A lysine at the end of a helix stands out on this face of the target, an HMA domain-containing protein. The starting binder, an antibody Fv, surrounds it with side chains from both its heavy chain (HC) and its light chain (LC). Every structure and binding verdict here is a computed prediction, with nothing measured.

The target sequence is MSTQKFKTNIKCGGCISTVTPVLDKTPGIYKWEVDTNNPDKILTIEGDATSEAVIKAVQGAGFTATELKD

The starting design is VH: EVQLVESGGGVVQPGGSLRLSCAASGFTFSDYIMHWVRQAPGKGLEWVSVISDDSEYIYYADSVKGRFSISRDDSKNSLYLQMNSLRTEDTALYYCAKLISTGRYTDGQSYGEKDVWGQGTTVTVSS VL: QSVLTQPPSASGTPGQRVTISCSGSSSNIRARYINWYQQLPGTAPKLLIYSDNRRPSGVPDRFSGSKSGTSASLAISGLQSEDEADYYCAARERGPIWVFGGGTKLTVL

Backbone model:
């Protein structure tokens, strides 16, 4: 289990309805949150999915994700 | 009005088969992950099976794996559970459910976050 | 046995605060959102709490959820006789899989 963060462009209510089911079905994601109040729309993931799998899932929903490394 | 209505339950002998149906209305069925959940008489809730919106991800509880088959027909807004090789321990009330998202958004808005359950259909497996 | 463990019963008197616990068999319960369901006799389960501590519209604020360490709790303040029901915690496992706790029967004395 790990915590991963991504900068995204997930920002509108209608857009959220397309990204939600994609994150909910992705293997290895146990918990996710989008900080819609942050200008960078930070997606936080808890789980064991690879960063590549998360980015691919978000791209499949029509949005972008860039991994934030600390 | 958002609604799920199960049907197809009944009484069957061990080793028999039944096909459960769930008719959905009031929401865009093809957008959602769908579940079957059962409850044996006097017992707790047991998750049975899930099918993703595009049918790419399908999973079963170990207790039914190899015997039950979940499917969906989005053109009919319908979810199905084919139950084969039934056992007495499969006796239960079977619910069709749209379970709420496992994620959240910090602005506090509910973006289609609704849990929907049917009334259930009863399956009795007895000799 | 379910992955989520609940006490089989709980009780309280009207006006009291009651808590119902939910613990995982693994150390990773904090990595998951915990939902809570109320089931009145003869009815389908009703969602009370989602994402650990959020209430759907129409659920009174005397129902609250919290999580600490490897345990989650449903708290019911101002207990009423109509709160007598079965309560289940639930969480996402792997992929879109869900698990339910074994349930807690709440008796209002």
């Amino acid at each position: 289990m790990s915590t991963q963060k991504f900068k995204t462009n997930i920002k509108c209510g209608g857009c959220i309805s397309t990204v939600t089911p994609v994150l909910d079905k992705t293997p290895g994601i146990y918990k996710w949150e989008v900080d819609t109040n942050n200008p960078d729309k930070i997606l936080t993931i808890e789980g064991d999915a690879t960063s590549e799998a998360v980015i691919k899932a978000v791209q499949g929903a029509g949005f972008t994700a860039t991994e934030l490394k600390d | 009005e958002v609604q799920l209505v199960e049907s197809g339950g009944g009484v069957v002998q061990p080793g028999g088969s039944l096909r459960l149906s769930c008719a959905a209305s009031g929401f865009t069925f093809s957008d959602y992950i769908m579940h079957w959940v059962r409850q044996a008489p006097g017992k707790g809730l047991e998750w049975v099976s899930v099918i993703s919106d595009d049918s790419e991800y399908i999973y079963y509880a170990d207790s039914v794996k190899g015997r039950f088959s979940i499917s969906r027909d989005d053109s009919k807004n319908s979810l199905y559970l084919q139950m084969n090789s039934l056992r007495t321990e499969d006796t239960a009330l079977y619910y069709c459910a749209k379970l709420i998202s496992t994620g959240r958004y910090t602005d506090g808005q509910s973006y289609g976050e609704k849990d929907v359950w049917g009334q259930g259909t009863t399956v009795t497996v007895s000799s | 046995q379910s992955v989520l463990t609940q006490p089989p019963s709980a009780s309280g008197t009207p006006g009291q605060r009651v808590t119902i616990s939910c613990s995982g068999s693994s150390s990773n319960i904090r990595a998951r959102y915990i939902n809570w369901y109320q089931q009145l006799p003869g009815t389908a389960p009703k969602l009370l709490i989602y994402s650990d501590n959020r209430r759907p519209s129409g659920v009174p604020d005397r129902f609250s959820g919290s999580k600490s360490g490897t345990s989650a709790s449903l708290a019911i303040s101002g207990l009423q006789s109509e709160d007598e029901a079965d309560y289940y915690c639930a969480a996402r496992e792997r992929g879109p899989i869900w698990v339910f706790g074994g349930g807690t029967k709440l008796t209002v004395l």

Binder residues carry an HC or LC prefix, and unprefixed residues belong to the target. Numbering runs sequentially along each chain, without an antibody scheme.

That lysine, Lys25, forms salt bridges with HC Asp53 and HC Asp54. Nearby, CDR-H3 pairs backbone to backbone with the target strand at Trp32 and Val34, while the light chain covers the area around Tyr30. Each trial alters the reference, meaning the best design so far, and is judged against it.

Is HC Tyr105Asp + LC Arg92Tyr a gain, a loss or neutral for binding? A predicted loss. HC Tyr105 rests against Ile16, Trp32, Val34 and Thr36 and hydrogen-bonds to Thr20, whereas aspartate keeps only Ile16. LC Arg92 bonds to the backbone of Leu23, Asp24, Thr26 and Ile29, whereas tyrosine simply leans on Asp24. A charge on a greasy patch and the loss of backbone bonds could each be costly.

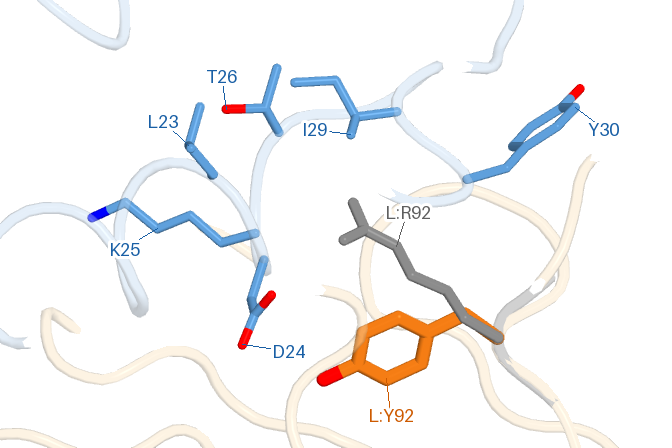
LC Arg92Tyr beside Leu23, Asp24, Thr26 and Ile29, with the old side chain gray, the new one orange and the target's residues blue. In every panel, a dashed line is a polar contact in that particular model; only those that persist from model to model count as bonds in the text.

Would LC Ala31Arg + LC Tyr33Phe make a stronger or weaker binder? Neither, as predicted binding is comparable to before. The arginine keeps alanine's contact with Met1 and adds a salt bridge to Glu46, and phenylalanine lies against Lys31 just as tyrosine does. Salt bridges near water often earn little, which may be the case here. The reference stays.

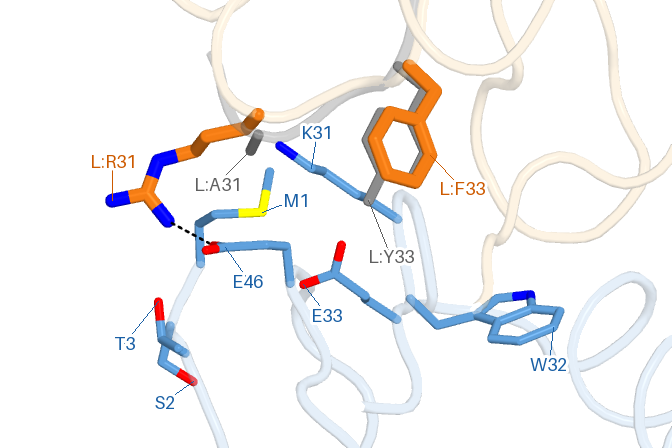
LC Ala31Arg + LC Tyr33Phe, with Met1, Lys31 and Glu46 among the target residues shown.

Is binding gained or reduced with HC Asp107Lys? Reduced, in the prediction. This CDR-H3 aspartate holds Thr36 through both backbone and side-chain hydrogen bonds. Lysine gives those up and only grazes Asn37, and LC Arg92 also slips off Tyr30. The spot seems to suit a short polar side chain that can meet Thr36 at close range.

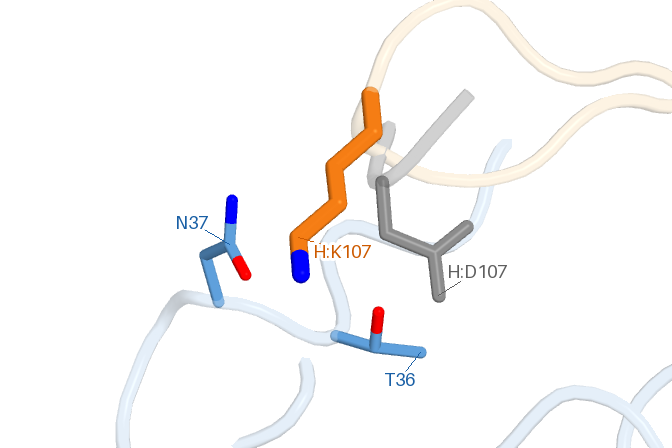
HC Asp107Lys next to Thr36 and Asn37.

Does LC Ala31Ser + LC Arg94Ser hurt or help binding? It is predicted to help. In CDR-L1, serine touches Met1 much as alanine does. In CDR-L3, an arginine that hardly reaches Tyr30 gives way to a serine that settles against the ring and hydrogen-bonds to the Gly28 backbone. That closer fit is a plausible explanation, though neither substitution is tested alone. Both enter the reference.

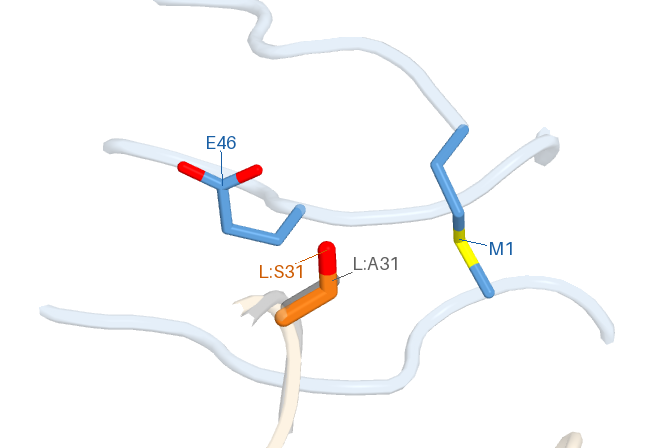
LC Ala31Ser with Met1 and Glu46.

Is HC Ser101Lys + LC Tyr33Asn harmful or helpful? Harmful to modelled binding, apparently. HC Ser101, in CDR-H3, hydrogen-bonds to Asp24 on the helix. Lysine might seem a natural partner for that acid, but it lies against Thr20 instead, perhaps because it is too long. LC Asn33 still touches Lys31, though with less surface to offer than a ring, so it may share the blame.

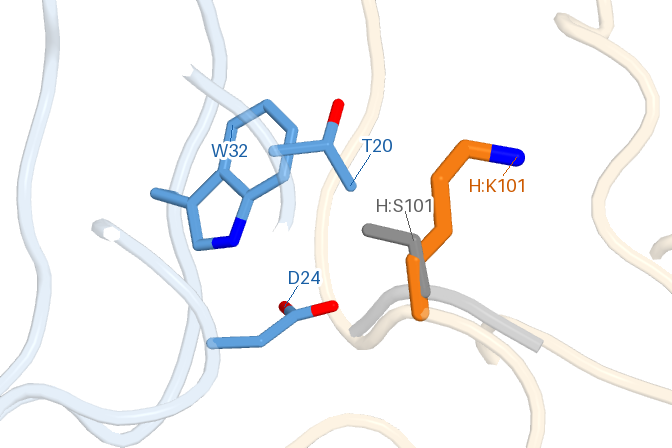
HC Ser101Lys among Thr20, Asp24 and Trp32.

Is HC Thr106Asn + LC Arg92Leu likely to gain or lose affinity? It is expected to lose a great deal. Asparagine preserves the backbone pairing with Val34 and bonds to Thr36, but drops threonine's contacts with Glu33 and Asp35. Leucine has no side-chain donors to replace arginine's backbone bonds or its current salt bridge with Asp24. The disruption spreads, with HC Tyr105 letting go of Thr20 and Trp32.

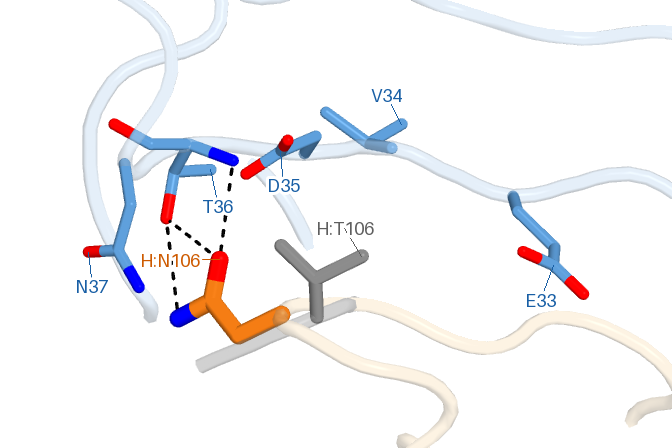
HC Thr106Asn along the target from Glu33 to Asn37.

Does HC Asp53Ile + HC Thr106Tyr count as a gain, a loss or neutral? A large predicted loss. Isoleucine removes a CDR-H2 charge that pairs with Lys25, and tyrosine puts a bulky ring where threonine fits against Glu33 and Asp35. Either could matter, but the variant cannot be placed reliably on the target, so there are no new contacts to interpret.

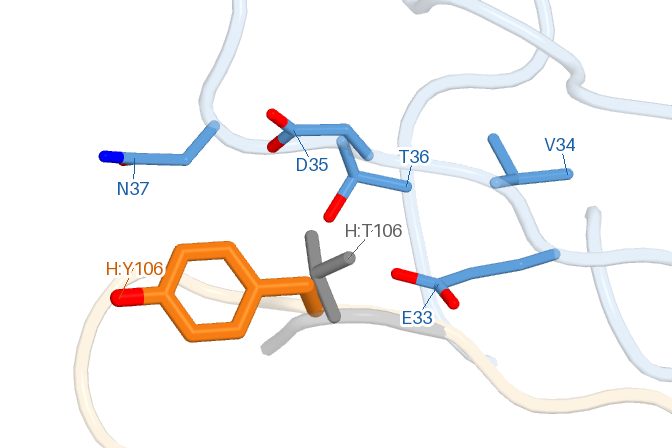
HC Thr106Tyr shown with Glu33, Val34, Asp35 and Thr36.

With HC Tyr111Ile + LC Ser94Met, would you call the binder stronger or weaker? Weaker, by prediction. HC Tyr111 in CDR-H3 rests on Ile16, which isoleucine scarcely reaches. Methionine maintains the light chain's contact with Tyr30 but lacks serine's hydroxyl, and the bond to the Gly28 backbone disappears. This trial alone cannot separate the two effects.

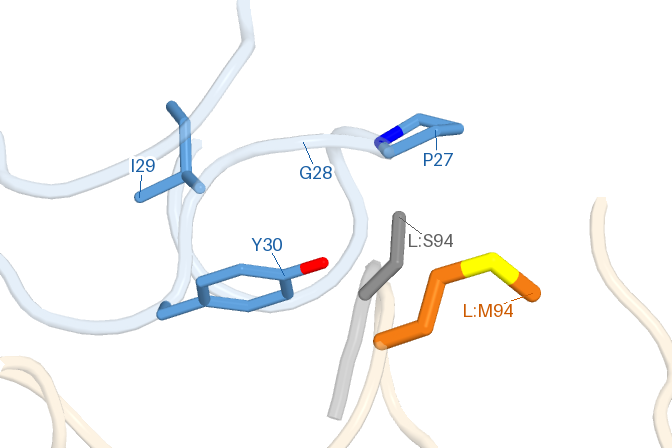
LC Ser94Met beside the stretch from Pro27 to Tyr30.

Does HC Asp107Ser + HC Gly112Pro + LC Arg92Lys increase or reduce binding? Predicted binding increases, and all three join the reference. Serine retains the hydrogen bonds to Thr36, suggesting that a negative charge is unnecessary there. Lysine keeps only the Ile29 backbone bond from arginine's network. Proline makes no lasting contact, but its neighbour HC Tyr111 now lies against Ser17 and Thr20. Proline may stiffen CDR-H3 in a useful shape, though the credit belongs to the set.

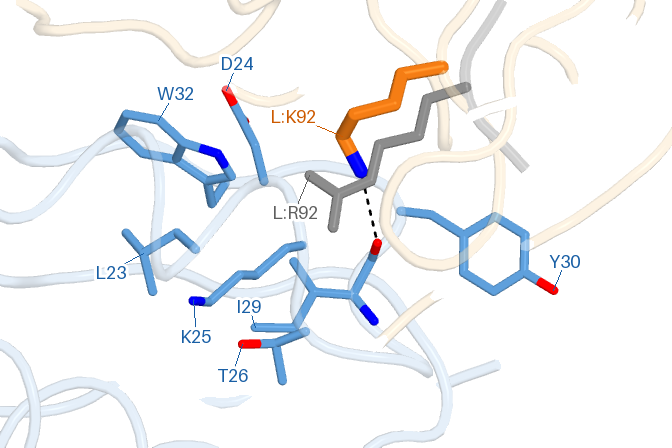
LC Arg92Lys with Asp24, Thr26, Ile29 and Tyr30.

Does HC Gln109Asp hurt or help? Neither, as computed. At this CDR-H3 position, neither glutamine nor aspartate holds on to the target, so the added charge has no obvious partner. HC Tyr111 loses its contact with Ser17 at no evident cost, and the reference keeps glutamine.

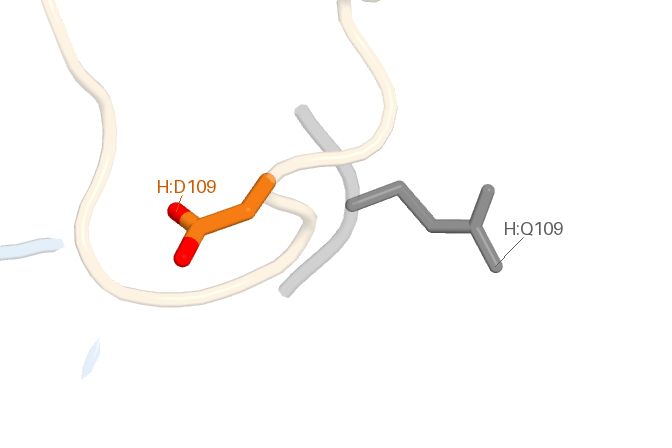
HC Gln109Asp, with no target residue close enough to draw.

Is HC Tyr111Asn harmful or helpful? Apparently neither, with predicted binding about the same. Tyrosine lies across Ser17 and Thr20 on the helix, while the smaller asparagine makes no stable contact. That packing seems to contribute little, which argues against it as the source of the last gain. The reference is unchanged.

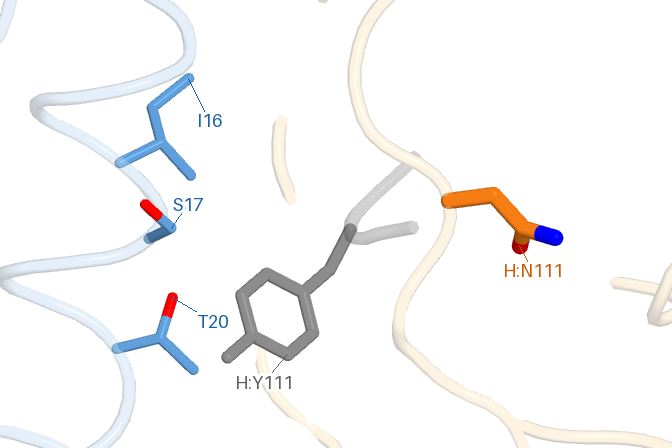
HC Tyr111Asn near Ile16, Ser17 and Thr20.

Is HC Tyr111Ile, on its own, likely to gain or lose affinity? Likely neither, as modelled affinity holds. Isoleucine also leaves Ser17 and Thr20, and the backbone of HC Ser107 loses its bond to Thr36. This tolerance points toward LC Ser94Met as the trouble in the earlier pair, although the reference has changed since then. Tyrosine stays.

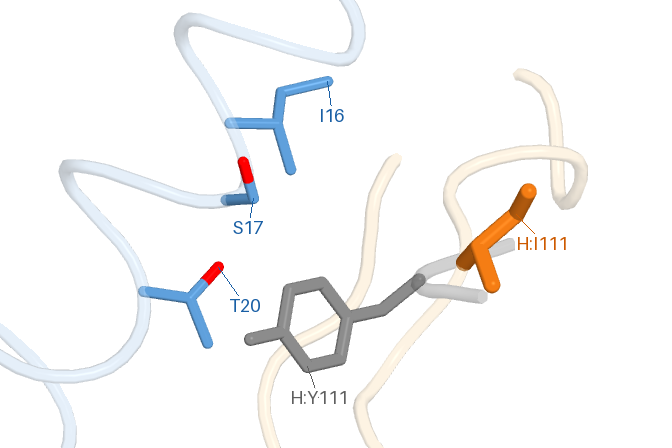
HC Tyr111Ile with the helix residues Ile16, Ser17 and Thr20.

Would you label LC Asn28Ser a gain, a loss or neutral? A predicted gain, and it is carried into the reference. Neither residue at this CDR-L1 position stays in touch with the target. New hydrogen bonds appear elsewhere, from LC Tyr33 to the Trp32 backbone and from LC Lys92 to the Tyr30 backbone. The effect is probably indirect, with serine letting the light-chain loops settle into a better position.

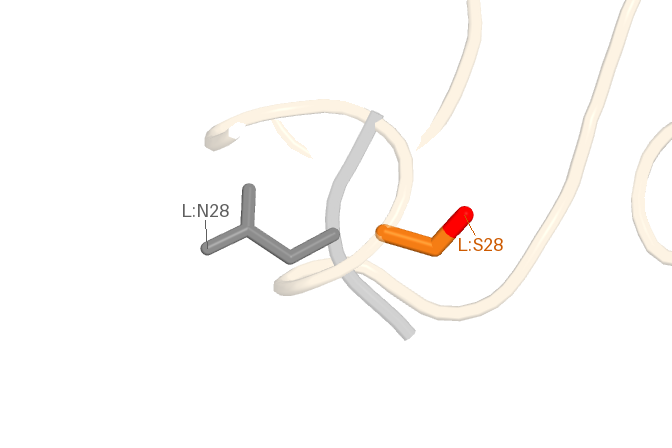
LC Asn28Ser, with no target residue within drawing distance.

Would HC Thr106Ser give a stronger or weaker binder? Neither, since the two are predicted to be comparable. Serine keeps threonine's hydroxyl, and the bonds to Val34, Asp35 and Thr36 survive. Only the packing against Glu33 goes, so the methyl group looks dispensable. Threonine remains in the reference.

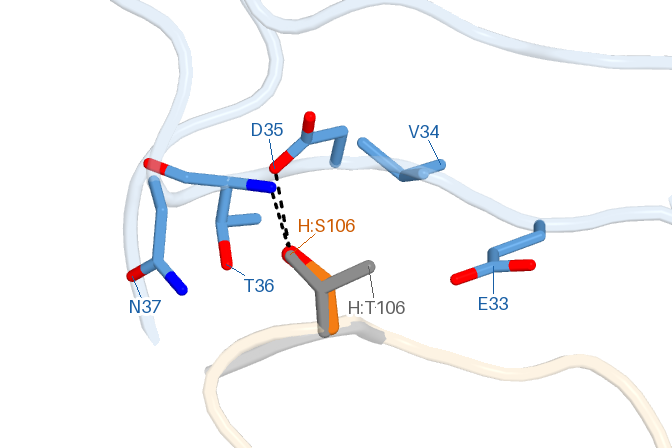
HC Thr106Ser against Glu33, Val34, Asp35 and Thr36.

Is binding gained or reduced with HC Thr106Ser + HC Ser110Tyr + LC Pro56Ala? Reduced, in the model. This time HC Ser106 keeps the Val34 pairing but loses the hydrogen bonds to Asp35 and Thr36. Contacts elsewhere with Ile16, Ser17 and Trp32 also fall away. The other two positions, in CDR-H3 and CDR-L2, have no regular contact before or after. Because HC Thr106Ser alone is neutral, those additions probably disturb loop shape, by themselves or together with it.

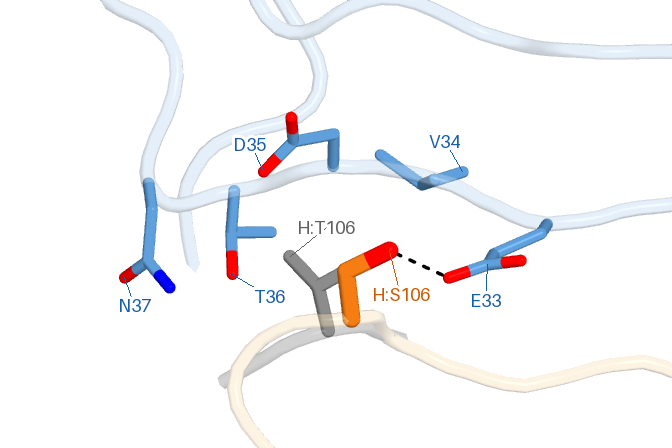
HC Thr106Ser in the triple variant, beside Glu33 through Asn37.

Does HC Tyr111Leu + LC Gly95Asp hurt or help binding? It is predicted to hurt badly. LC Gly95 in CDR-L3 makes backbone-to-backbone bonds with Thr26 and Ile29, whereas aspartate merely brushes Pro27. Leucine only skims the helix where tyrosine rests on Ile16 and Ser17. Bonds to Thr36 and Trp32 are lost elsewhere, and new ones to Asp24 do not compensate. Since other replacements of HC Tyr111 are tolerated, suspicion falls on losing glycine, whose lack of a side chain lets backbones approach closely.

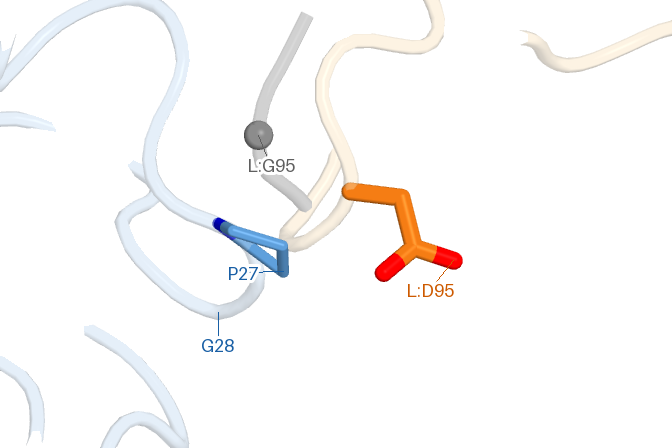
LC Gly95Asp near Pro27 and Gly28, with the old binder laid onto the new pose.

Is HC Lys114Glu harmful or helpful? Neither, going by the prediction. This CDR-H3 position has no persistent contact with the target as either lysine or glutamate, which probably explains why a full charge reversal passes unnoticed. It is not carried forward.

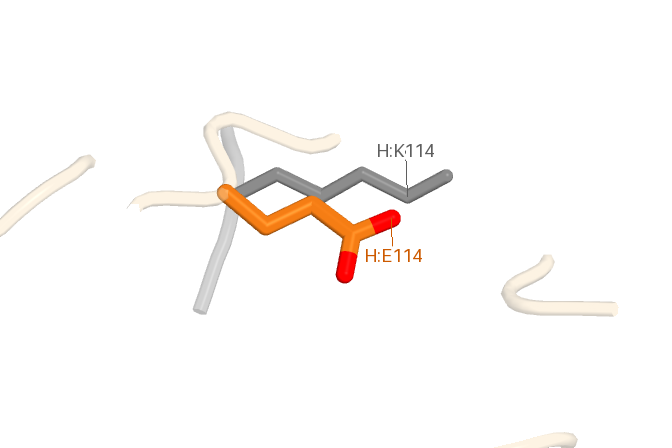
HC Lys114Glu, with no target residue near enough to appear.

Is HC Tyr57Ile likely to gain or lose affinity? It is expected to lose affinity. The CDR-H2 tyrosine spans Lys25 and Pro27, while isoleucine reaches only Lys25. Aromatic rings often stack well against proline, and losing that contact is a reasonable explanation.

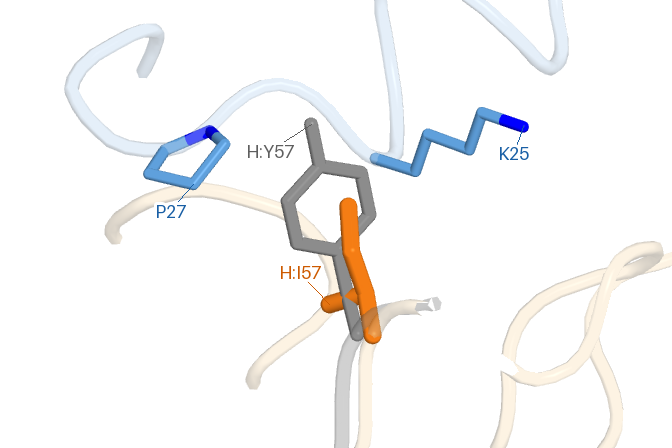
HC Tyr57Ile beside Lys25 and Pro27.

The best design therefore carries HC Asp107Ser + HC Gly112Pro + LC Asn28Ser + LC Ala31Ser + LC Arg92Lys + LC Arg94Ser. It is predicted to bind far better than the start, with a confidently modelled interface.

Its sequence is VH: EVQLVESGGGVVQPGGSLRLSCAASGFTFSDYIMHWVRQAPGKGLEWVSVISDDSEYIYYADSVKGRFSISRDDSKNSLYLQMNSLRTEDTALYYCAKLISTGRYTSGQSYPEKDVWGQGTTVTVSS VL: QSVLTQPPSASGTPGQRVTISCSGSSSSIRSRYINWYQQLPGTAPKLLIYSDNRRPSGVPDRFSGSKSGTSASLAISGLQSEDEADYYCAAKESGPIWVFGGGTKLTVL

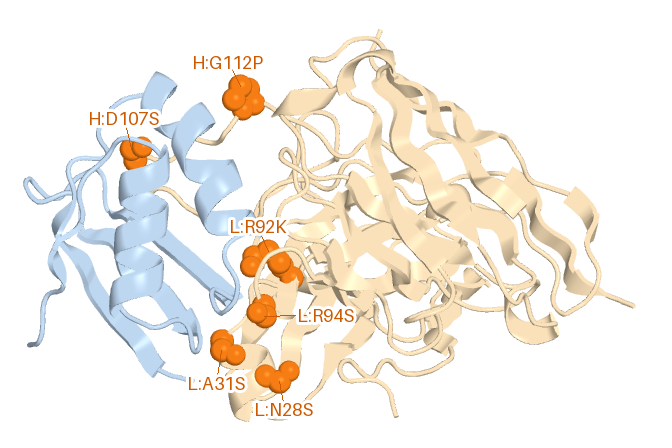
The whole final complex, with the target pale blue, the binder pale orange and the side chains that differ from the start as orange spheres.

Against this target, the predictions favor a binder that follows the exposed backbone closely. Along Trp32 to Thr36, that means backbone pairing from HC Arg104, a small hydroxyl side chain at HC 106 and a short hydrogen-bonding one at HC 107. The favored designs also keep tyrosine at HC 105 over the hydrophobic patch and serine at HC 101 beside Asp24. Around Lys25 they keep acids at HC 53 and HC 54, with an aromatic ring at HC 57 reaching Pro27.

From Thor26's neighbourhood to Tyr30, the predictions favor glycine at LC 95, serine at LC 94 and a long, positive hydrogen-bond donor at LC 92, though these preferences come from combined substitutions. Serine at LC 28 helps from behind the interface, while HC 109, HC 111 and HC 114 tolerate the single substitutions tried.

The clearest things to avoid are lysine at HC 107 and isoleucine in place of the ring at HC 57. The combined trials also warn against lysine at HC 101, acids at HC 105 or LC 95, larger residues at HC 106, and hydrophobic side chains where LC 92 and LC 94 bond to the target's backbone.